The target is a glutaredoxin from Thermodesulfobacteriota, possibly one domain of a longer protein.

Target sequence: MLNRHTLPPERVADARKESLAGEEAWKLLAGAREILVAKGKTYQVFDPRTDSKEAILAQALGRTGNLRAPTLRIGDRLLVGFSDSLYSQLVE

Starting antibody Fv, with heavy chain (HC) and light chain (LC) each numbered sequentially: VH: EVQLVESGGGLVQPGGSLRLSCAASGFIFSKYNTHWVRQAPGKGLEWVASISSDGSSTSYADSVKGRFTISADTSKNTAYLQMNSLRAEDTAVYYCARSPKNYFDDSGRPLHYFDYWGQGTLVTVSS VL: DIQMTQSPSSLSASVGDRVTITCRASQSIDVFVAWYQQKPGKAPKLLIYSADELYSGVPSRFSGSRSGTDFTLTISSLQPEDFATYYCQQEIYYPLTFGQGTKVEIK

Structure prediction before any mutation:
Amino acid sequence: MLNRHTLPPERVADARKESLAGEEAWKLLAGAREILVAKGKTYQVFDPRTDSKEAILAQALGRTGNLRAPTLRIGDRLLVGFSDSLYSQLVE
Amino acid sequence: EVQLVESGGGLVQPGGSLRLSCAASGFIFSKYNTHWVRQAPGKGLEWVASISSDGSSTSYADSVKGRFTISADTSKNTAYLQMNSLRAEDTAVYYCARSPKNYFDDSGRPLHYFDYWGQGTLVTVSS
Amino acid sequence: DIQMTQSPSSLSASVGDRVTITCRASQSIDVFVAWYQQKPGKAPKLLIYSADELYSGVPSRFSGSRSGTDFTLTISSLQPEDFATYYCQQEIYYPLTFGQGTKVEIK
Repeated sequence: MLNRHTLPPERVADARKESLAGEEAWKLLAGAREILVAKGKTYQVFDPRTDSKEAILAQALGRTGNLRAPTLRIGDRLLVGFSDSLYSQLVE
Repeated sequence: EVQLVESGGGLVQPGGSLRLSCAASGFIFSKYNTHWVRQAPGKGLEWVASISSDGSSTSYADSVKGRFTISADTSKNTAYLQMNSLRAEDTAVYYCARSPKNYFDDSGRPLHYFDYWGQGTLVTVSS
Repeated sequence: DIQMTQSPSSLSASVGDRVTITCRASQSIDVFVAWYQQKPGKAPKLLIYSADELYSGVPSRFSGSRSGTDFTLTISSLQPEDFATYYCQQEIYYPLTFGQGTKVEIK
């Protein structure tokens, strides 16, 4: 699914101790071309231009309403909640 | 509000034909695959056929291959099941269900769960 | 084809009981199983996908688990509205297949 020539990932919701919630989380998500949201060994792919805000937030936010961690930026894509092993399997 | 509404069921003699419709509303049709799942009286669920929203990919259960054709009309947000050469064992409630197109395993293979189902339409094949 | 063998075919239980339903896949399907609840005269409703992911709006008394090719649906404390028939479904290979169902009845 991911391009074999993927750029190095940039961690977003990370060591700055910032939690993104509500409209702040949406602003980040809405700016991406593609959003991949992992749950366990599966993931879902969203396009913020055609998928509903509600559908995206239902998957991308945790129980507290904050953007799930880790959130990685790879080019114009965001990967939400990917484990190291799931990420490695997709890019390899 | 998400809705899937089946129609076209009825009583038909063996060898006859019926066309079922599944009208979708309240969601973006192109984001989902459409499936027909049937349930014979007092029996369990049996997957029958699937179609991608643009019609480019179809799959059928062996029990219906060559007799049933699934199709979709994206301009009407509607899927169809053309059933020919009907047999008594085709008697069932036929459900329309959707699965999200965007759900994958860790190797990128599509996965399917049915998050919304219509109310079903009864097809009775009897002499 | 992947055969999903569900057990038991029926069970009787009382409100408050812990209920366990098992589904076995005929070959490895990793975690890719969904569970459905169906009440008489109604369409099925999704409870769980990916073996243990609770679908939106489903009560937390429902849970799922996997051990090898054995998948389990658990209702931790049975409620009156939970008397229904339950089905597992493998999510990955065509033909998509369901278990034969487990009817949960009031004792």

Every structure and every outcome below is a structure prediction model's opinion of the interface, not a laboratory measurement.

## Trial 1: HC F104P/D105N

Both swaps sit in CDR-H3. In the starting design, HC F104 packs against target Y43 and V45, and its backbone hydrogen-bonds with the backbone of Y43. Its neighbor HC D105 only grazes target K41 and Y43. The trial makes F104 a proline and D105 an asparagine.

The pair underperforms in silico by a wide margin, and the starting design stays the running best. The model cannot place the variant with confidence, so there are no new contacts to read. A likely factor is that proline is rigid and poorly suited to backbone pairing, though D105N changes alongside it and also removes a negative charge near K41.

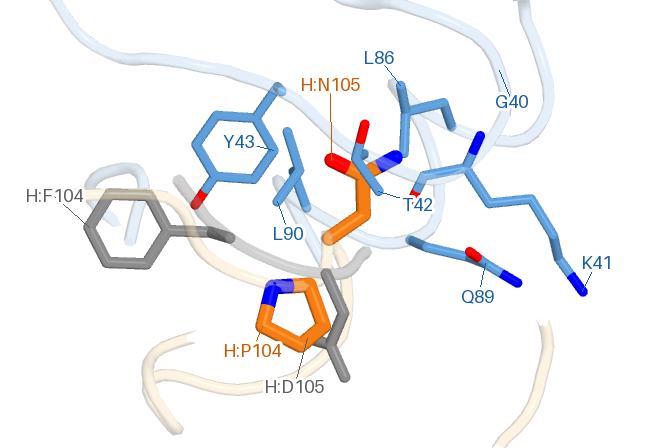
Close-up of HC F104P and D105N laid onto the earlier design's pose, near target K41, T42 and Y43, with the old side chains in gray, the new ones in orange and the target's residues in blue. Only one of the repeated predictions is pictured each time, with dashes for its possible hydrogen bonds; the text counts only contacts that most of the models share.

## Trial 2: HC N102H/F104S

HC N102 is the most heavily bonded residue of the starting CDR-H3. Its side chain hydrogen-bonds to target Q44 and to the backbone of V45, its own backbone pairs with V45, and it packs there too. This trial swaps it for histidine, while F104, with its packing on Y43 and V45, becomes serine.

Predicted binding is sharply reduced, and the running best is unchanged. Again the binding pose is too uncertain to give contacts. Serine is small and polar, so it probably cannot fill the space that F104's ring occupies; how much N102H adds to the loss is not separable here.

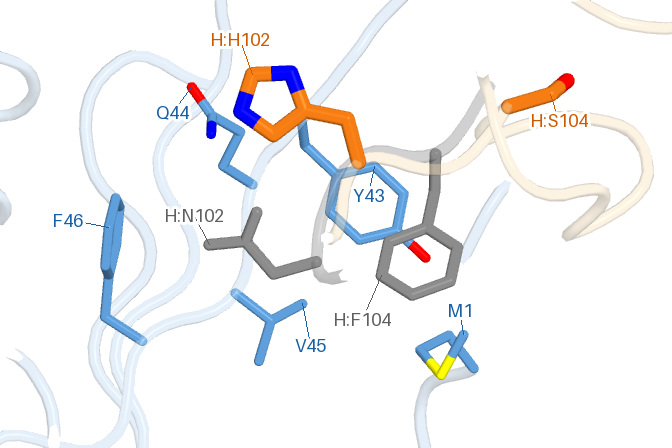
Close-up of HC N102H and F104S laid onto the earlier design's pose, near target Y43, Q44 and V45.

## Trial 3: HC F104G/LC D30N

HC F104 is swapped once more, now for glycine. On the other chain, LC D30 in CDR-L1 forms a salt bridge with target K41 and packs on it; it becomes asparagine, similar in size but uncharged.

The predicted effect is strongly negative, so the starting design remains the running best. The model offers no trustworthy arrangement of the interface. The two swaps remove different things, an aromatic side chain and a negative charge facing a lysine, and either loss could plausibly matter.

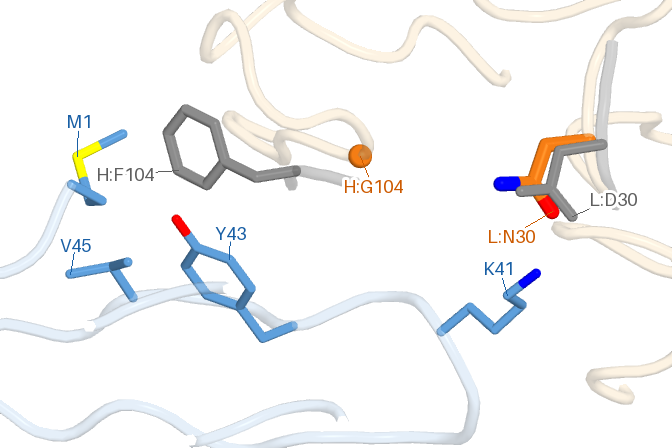
Close-up of HC F104G and LC D30N laid onto the earlier design's pose, near target K41, Y43 and V45.

## Trial 4: HC L111A/LC D30W

HC L111, near the end of CDR-H3, packs on target T42. It is cut back to alanine. LC D30, the partner of K41, becomes tryptophan.

This variant is inferior by the score, and it is not carried forward. A111 no longer reaches the target steadily. W30 still packs on K41, but the salt bridge is gone. Elsewhere, HC D106 starts to pack on K41, while HC N102 loses its hydrogen bond to Q44, HC Y103 its packing on Q44, and LC E53 its packing on K39. Tryptophan can cover a lysine but cannot neutralize its charge, which may be part of the cost.

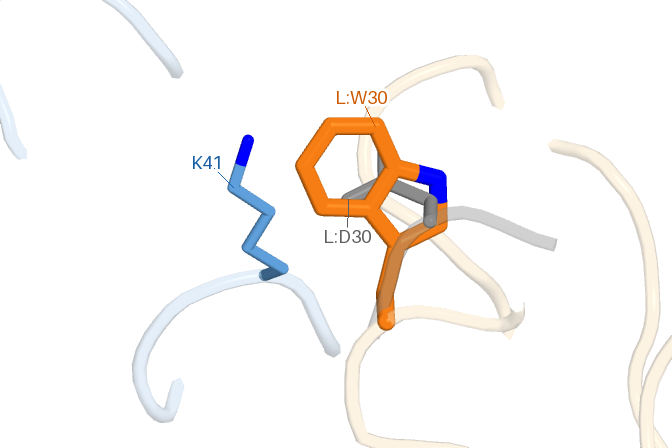
Close-up of LC D30W beside target K41.

## Trial 5: HC F104M/LC E53P

HC F104 now becomes methionine, which is hydrophobic and fairly large but not aromatic. LC E53, in CDR-L2, packs on target K39 in the starting design and becomes proline.

The double swap is predicted to impair binding severely, and the running best stands. No dependable pose emerges. Methionine keeps the greasy character of F104 but not its flat ring, so hydrophobicity alone may not be enough at this position; E53P clouds that reading, since it also removes a negative charge near a lysine.

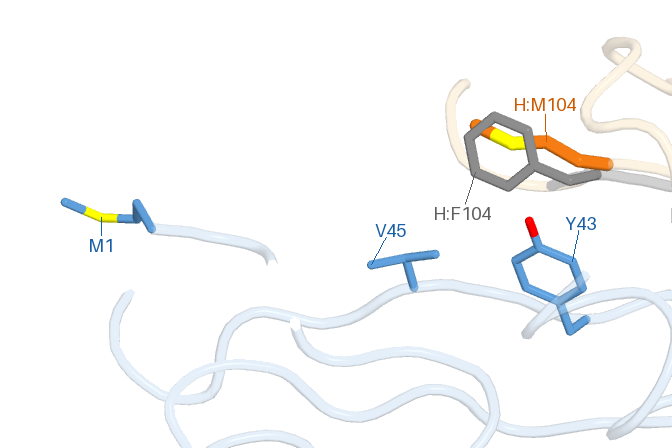
Close-up of HC F104M near target M1, Y43 and V45.

## Trial 6: HC Y113T/LC E53Y

HC Y113 sits at the far end of CDR-H3 and has only a glancing contact with target Q44. It becomes threonine. LC E53, packed on K39, becomes tyrosine.

The pair outperforms the starting design in silico and becomes the running best. T113 has no lasting contact with the target. Y53 keeps the packing on K39 and adds a side-chain hydrogen bond to the backbone of G40. That extra bond, together with a ring lying on the lysine, is a reasonable explanation, although the contribution of Y113T is not isolated.

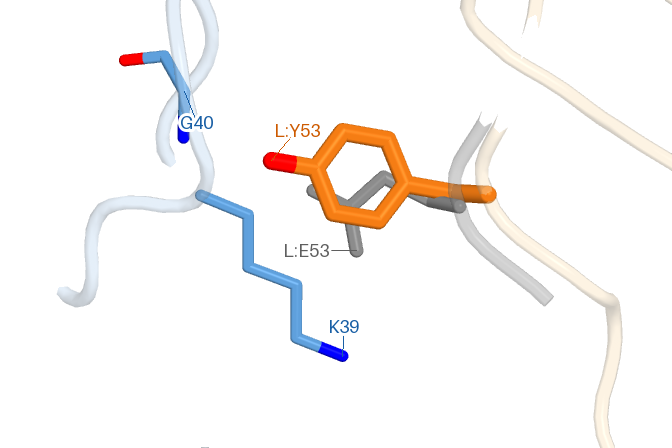
Close-up of LC E53Y near target K39 and G40.

## Trial 7: HC P100R/LC I29V

Neither position touches the target steadily in the running best. HC P100, at the start of CDR-H3, becomes arginine, and LC I29, in CDR-L1, becomes valine.

Predicted binding is reduced, and the trial 6 design is kept. This happens even though R100 gains a salt bridge with target D51 and packs on Q44 and F46. V29 still makes no contact; LC V31 picks up packing on K41 as LC D30 loses its own. HC N102 also loses its side-chain hydrogen bond to the backbone of V45. The new arginine may be paying for its contacts by disturbing N102.

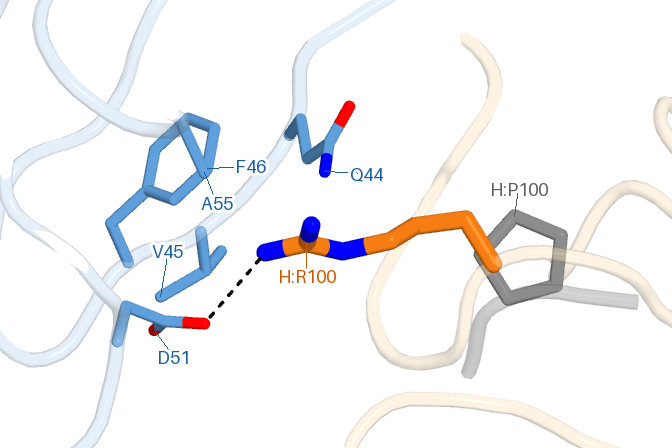
Close-up of HC P100R near target Q44, F46 and D51.

## Trial 8: HC N102H/Y103W/D106N/L111Y

Four CDR-H3 residues change together. N102 holds Q44 and V45 through its hydrogen bonds, Y103 packs on T42 and Q44, D106 pairs backbone to backbone with K41 and packs on Q89, and L111 packs on T42. They become histidine, tryptophan, asparagine and tyrosine.

The quadruple swap is inferior by the score, leaving the running best in place. H102 keeps its backbone pairing and packing with V45 but loses both side-chain hydrogen bonds. W103 retains only Q44. N106 keeps its backbone bond, packs on K41 and L86 rather than Q89, and adds a side-chain hydrogen bond to the backbone of T42. Y111 still packs on T42, and LC V31 now packs on K41. The lost N102 bonds are the clearest debit, though four swaps together prevent a firm assignment.

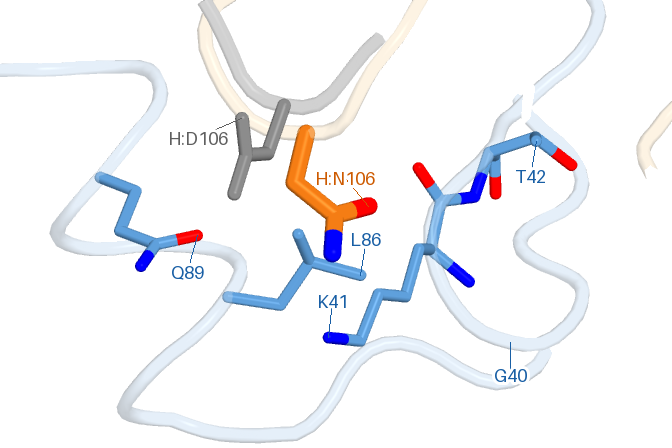
Close-up of HC D106N near target K41, T42, L86 and Q89.

## Trial 9: HC I28W/LC D30S/Y49H/Y53N

HC I28, in CDR-H1, brushes target T50 and becomes tryptophan. On the LC, D30 (salt bridge to K41) becomes serine, the framework residue Y49 (a light touch on K39) becomes histidine, and Y53 (packed on K39, bonded to the backbone of G40) becomes asparagine.

The combination is predicted to impair binding, and it is dropped. W28 does no more than I28 did, and H49 has no steady contact. S30 only grazes K41. N53 still packs on K39 and now hydrogen-bonds to it, but the bond to G40 is gone. Serine has no charge to offer K41, which probably contributes.

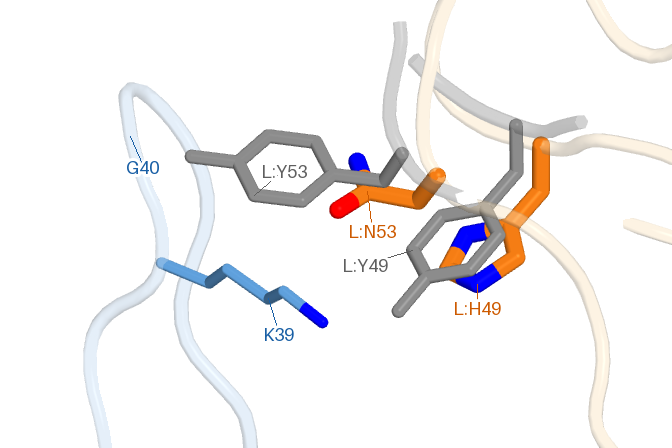
Close-up of LC Y49H and Y53N near target K39 and G40.

## Trial 10: HC P100R/T113Y

The arginine at HC 100 returns, this time with HC T113 changed back to the original tyrosine. Neither P100 nor T113 touches the target steadily in the running best.

The result underperforms in silico, so the running best does not move. R100 again forms the salt bridge with D51 and packs on Q44 and F46, and Y113 finds no steady contact. As in trial 7, the N102 side chain loses its hydrogen bond to the backbone of V45. That shared loss is consistent with arginine being a poor trade here, even with its favorable charge pairing.

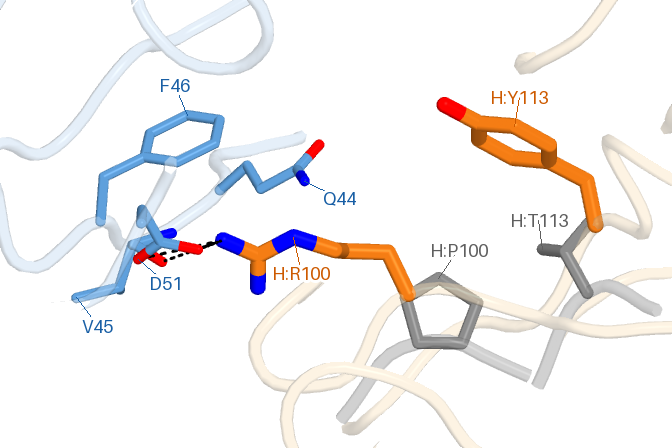
Close-up of HC P100R and T113Y near target Q44, F46 and D51.

## Trial 11: HC Y103L/D106L

HC Y103 packs on T42 and Q44; HC D106 pairs through its backbone with K41 and packs on Q89. Both become leucine.

Predicted binding is improved, and this design becomes the running best. L103 keeps Q44 but gives up T42. L106 loses the backbone bond, yet its side chain packs on K41, L86 and Q89. On the LC, V31 gains packing on K41 while D30 loses it. A hydrophobic side chain plausibly suits L86 better than a charged one does, though Y103L shares in the result.

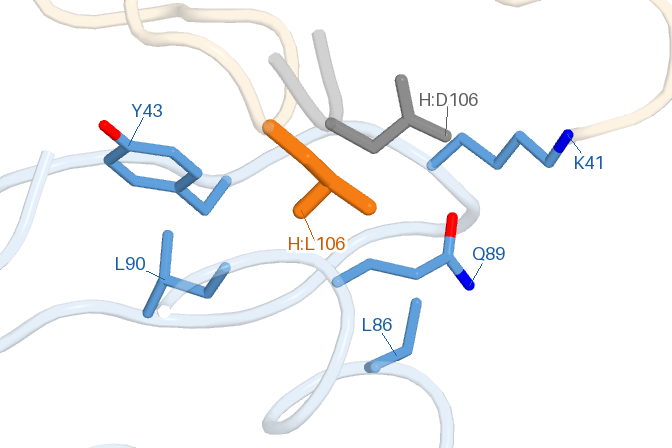
Close-up of HC D106L near target K41, L86 and Q89.

## Trial 12: HC K101D/LC V31I/F32M/Y53E

HC K101 has no steady contact and becomes aspartate. On the LC, V31 (packed on K41) becomes isoleucine, F32 (packed on T42) becomes methionine, and Y53 (packed on K39 and G40) reverts to the glutamate of the starting design.

The set is superior by the score and is carried forward as the running best. The contacts only partly explain this. D101, I31 and M32 have no steady contact, and LC D30 loses its salt bridge with K41. In return, E53 packs on G40 and its side chain hydrogen-bonds to the backbone of K41, while LC R66 no longer sits close to K41, relieving a like-charge clash. Added negative charge near a lysine-rich edge may help.

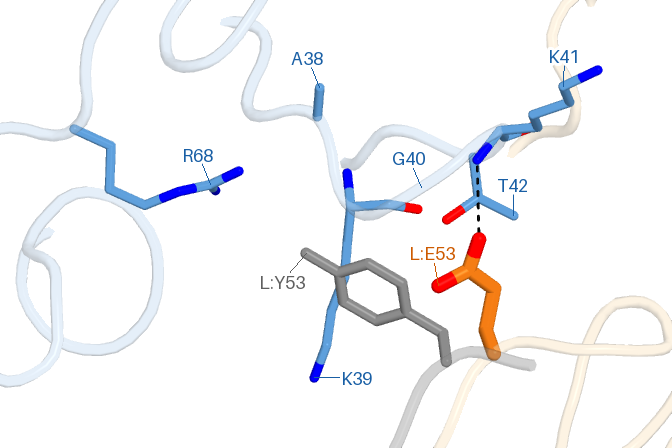
Close-up of LC Y53E near target K39, G40 and K41.

## Trial 13: HC L106I/LC S50T

HC L106 packs on K41, L86 and Q89, and becomes its isomer isoleucine. LC S50, in CDR-L2, just reaches T42 and becomes threonine.

Predicted binding is essentially unchanged, and the running best is retained. I106 keeps all three contacts, adds L90 and regains a backbone hydrogen bond with K41. T50 packs on K39 and hydrogen-bonds to it through both backbone and side chain. LC D30 packs on K41 again, and I31 on K39 and T42, while HC K31 loses its packing on T50. Why so many gains bring no net benefit is not evident from the contacts; the similar size and greasiness of leucine and isoleucine fit a neutral result.

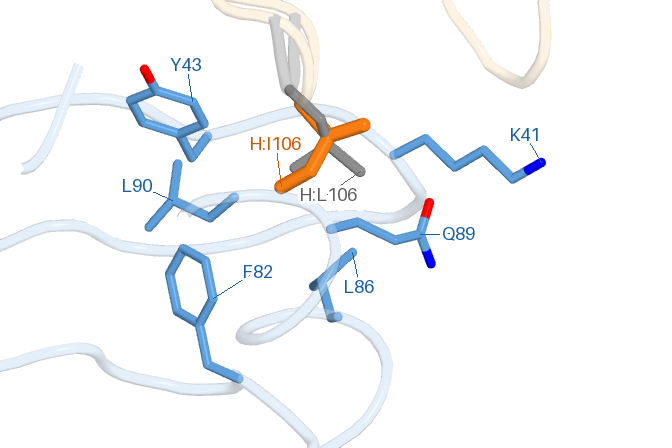
Close-up of HC L106I near target K41, L86, Q89 and L90.

## Trial 14: HC D105W/LC L54W

HC D105 lightly touches K41, T42 and Y43, and LC L54, in CDR-L2, lightly touches K39. Both become tryptophan.

The predicted effect is negative and large, and the variant is discarded. W105 packs on K41, W54 makes only a slight contact with R63, and HC L106 gains a backbone bond with K41. These contacts do not account for so steep a drop. Two bulky rings at lightly contacting positions may simply fit badly, and the loss of D105's negative charge beside K41 may add to it.

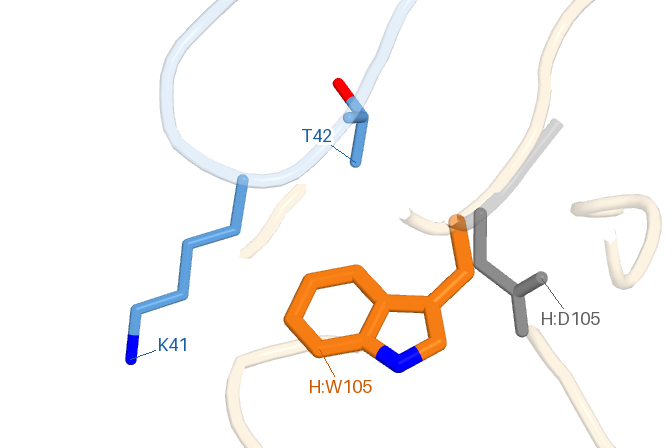
Close-up of HC D105W near target K41 and T42.

## Trial 15: HC N102M/G108M

HC N102 still hydrogen-bonds to Q44 and to the backbone of V45, and pairs with V45 through its own backbone. HC G108 barely meets M1 and Y43. Both become methionine.

The double swap is far inferior by the score, and the running best holds. The model gives no reliable placement. Methionine's side chain cannot replace asparagine's polar hydrogen bonds, a likely part of the loss, while a long side chain in place of glycine may also disturb the loop.

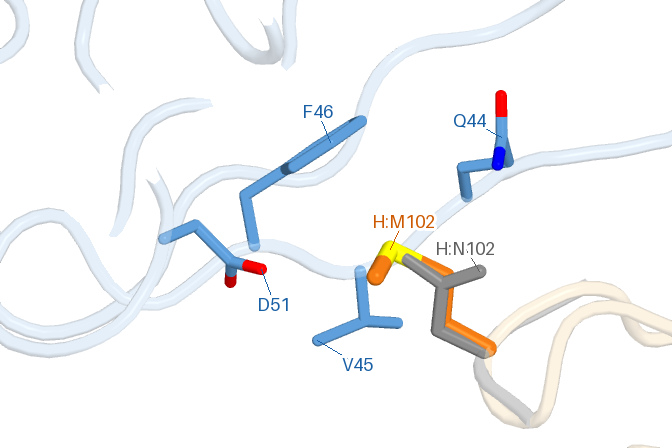
Close-up of HC N102M laid onto the earlier design's pose, near target Q44 and V45.

## Trial 16: HC L103S/F104W/L111A/LC S56H

HC L103 packs on Q44; F104 packs on M1, Y43 and V45 and pairs with the Y43 backbone; L111 packs on T42. They become serine, tryptophan and alanine. LC S56, without steady contact, becomes histidine.

Predicted binding is greatly reduced, and the swaps are rejected. S103 just grazes Y43 and Q44, A111 loses T42, and H56 adds nothing. W104 keeps the backbone pairing and Y43 but drops M1 and V45. HC K31 stops packing on T50, and N102 loses its bond to Q44. L106 gains L90 and a backbone bond with K41, and LC D30 bonds to the K41 backbone, without compensating. Less hydrophobic cover from three CDR-H3 positions is a plausible cause.

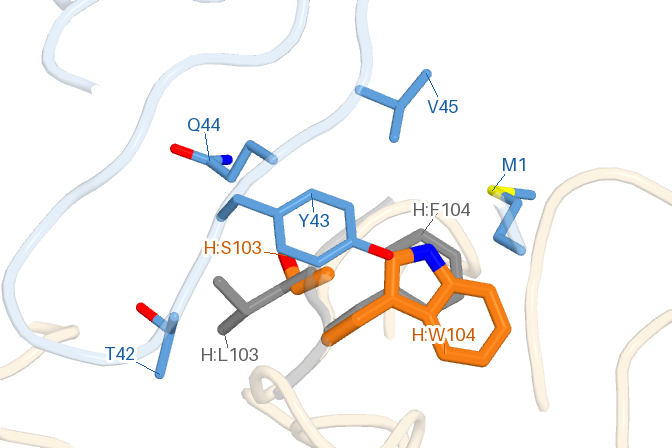
Close-up of HC L103S and F104W near target M1, Y43, Q44 and V45.

## The overall best

The overall best is the trial 12 design, predicted to be far better than the start. It carries HC K101D/Y103L/D106L/Y113T and LC V31I/F32M, with LC 53 back to its original glutamate.

Final design: VH: EVQLVESGGGLVQPGGSLRLSCAASGFIFSKYNTHWVRQAPGKGLEWVASISSDGSSTSYADSVKGRFTISADTSKNTAYLQMNSLRAEDTAVYYCARSPDNLFDLSGRPLHTFDYWGQGTLVTVSS VL: DIQMTQSPSSLSASVGDRVTITCRASQSIDIMVAWYQQKPGKAPKLLIYSADELYSGVPSRFSGSRSGTDFTLTISSLQPEDFATYYCQQEIYYPLTFGQGTKVEIK

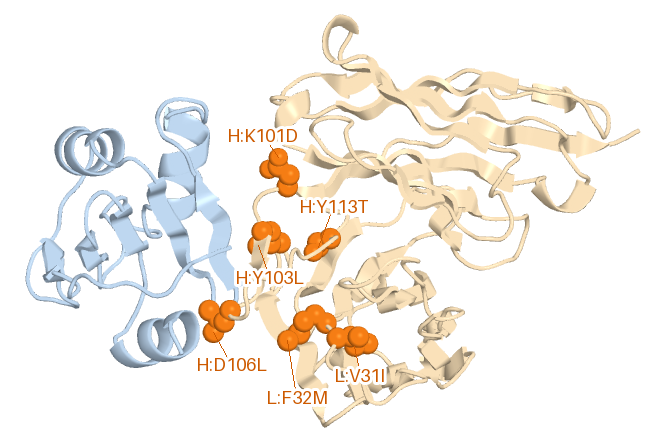
The whole final complex, with the target in pale blue, the binder in pale orange and the side chains that differ from the start as orange spheres.

## What this target wants from a binder

The predictions favor a CDR-H3 that lies along target K41 to V45. At HC 104 they favor phenylalanine: proline, serine, glycine, methionine and tryptophan all came with large predicted losses, though never as lone swaps. At HC 102 they favor asparagine, whose side chain bonds to Q44 and the V45 backbone; histidine and methionine fared worse, again in company.

HC 106 does best with a medium-sized hydrophobic residue facing L86 and Q89, and leucine and isoleucine look interchangeable. Leucine at HC 111 covers T42, and both trials that trimmed it to alanine lost ground. HC K31 pairs with D51 in the final model, but was never varied.

Around K39 and K41, an acidic or hydrogen-bonding LC side chain is the better bet. LC D30 is worth keeping, since asparagine, tryptophan and serine all appeared in losing sets. LC 53 accepts tyrosine or glutamate, depending on its surroundings.

What to avoid is bulk at HC 105, and arginine at HC 100, which twice gained a salt bridge to D51 yet lowered the prediction. A new contact is worth little if it costs the bonds made by N102.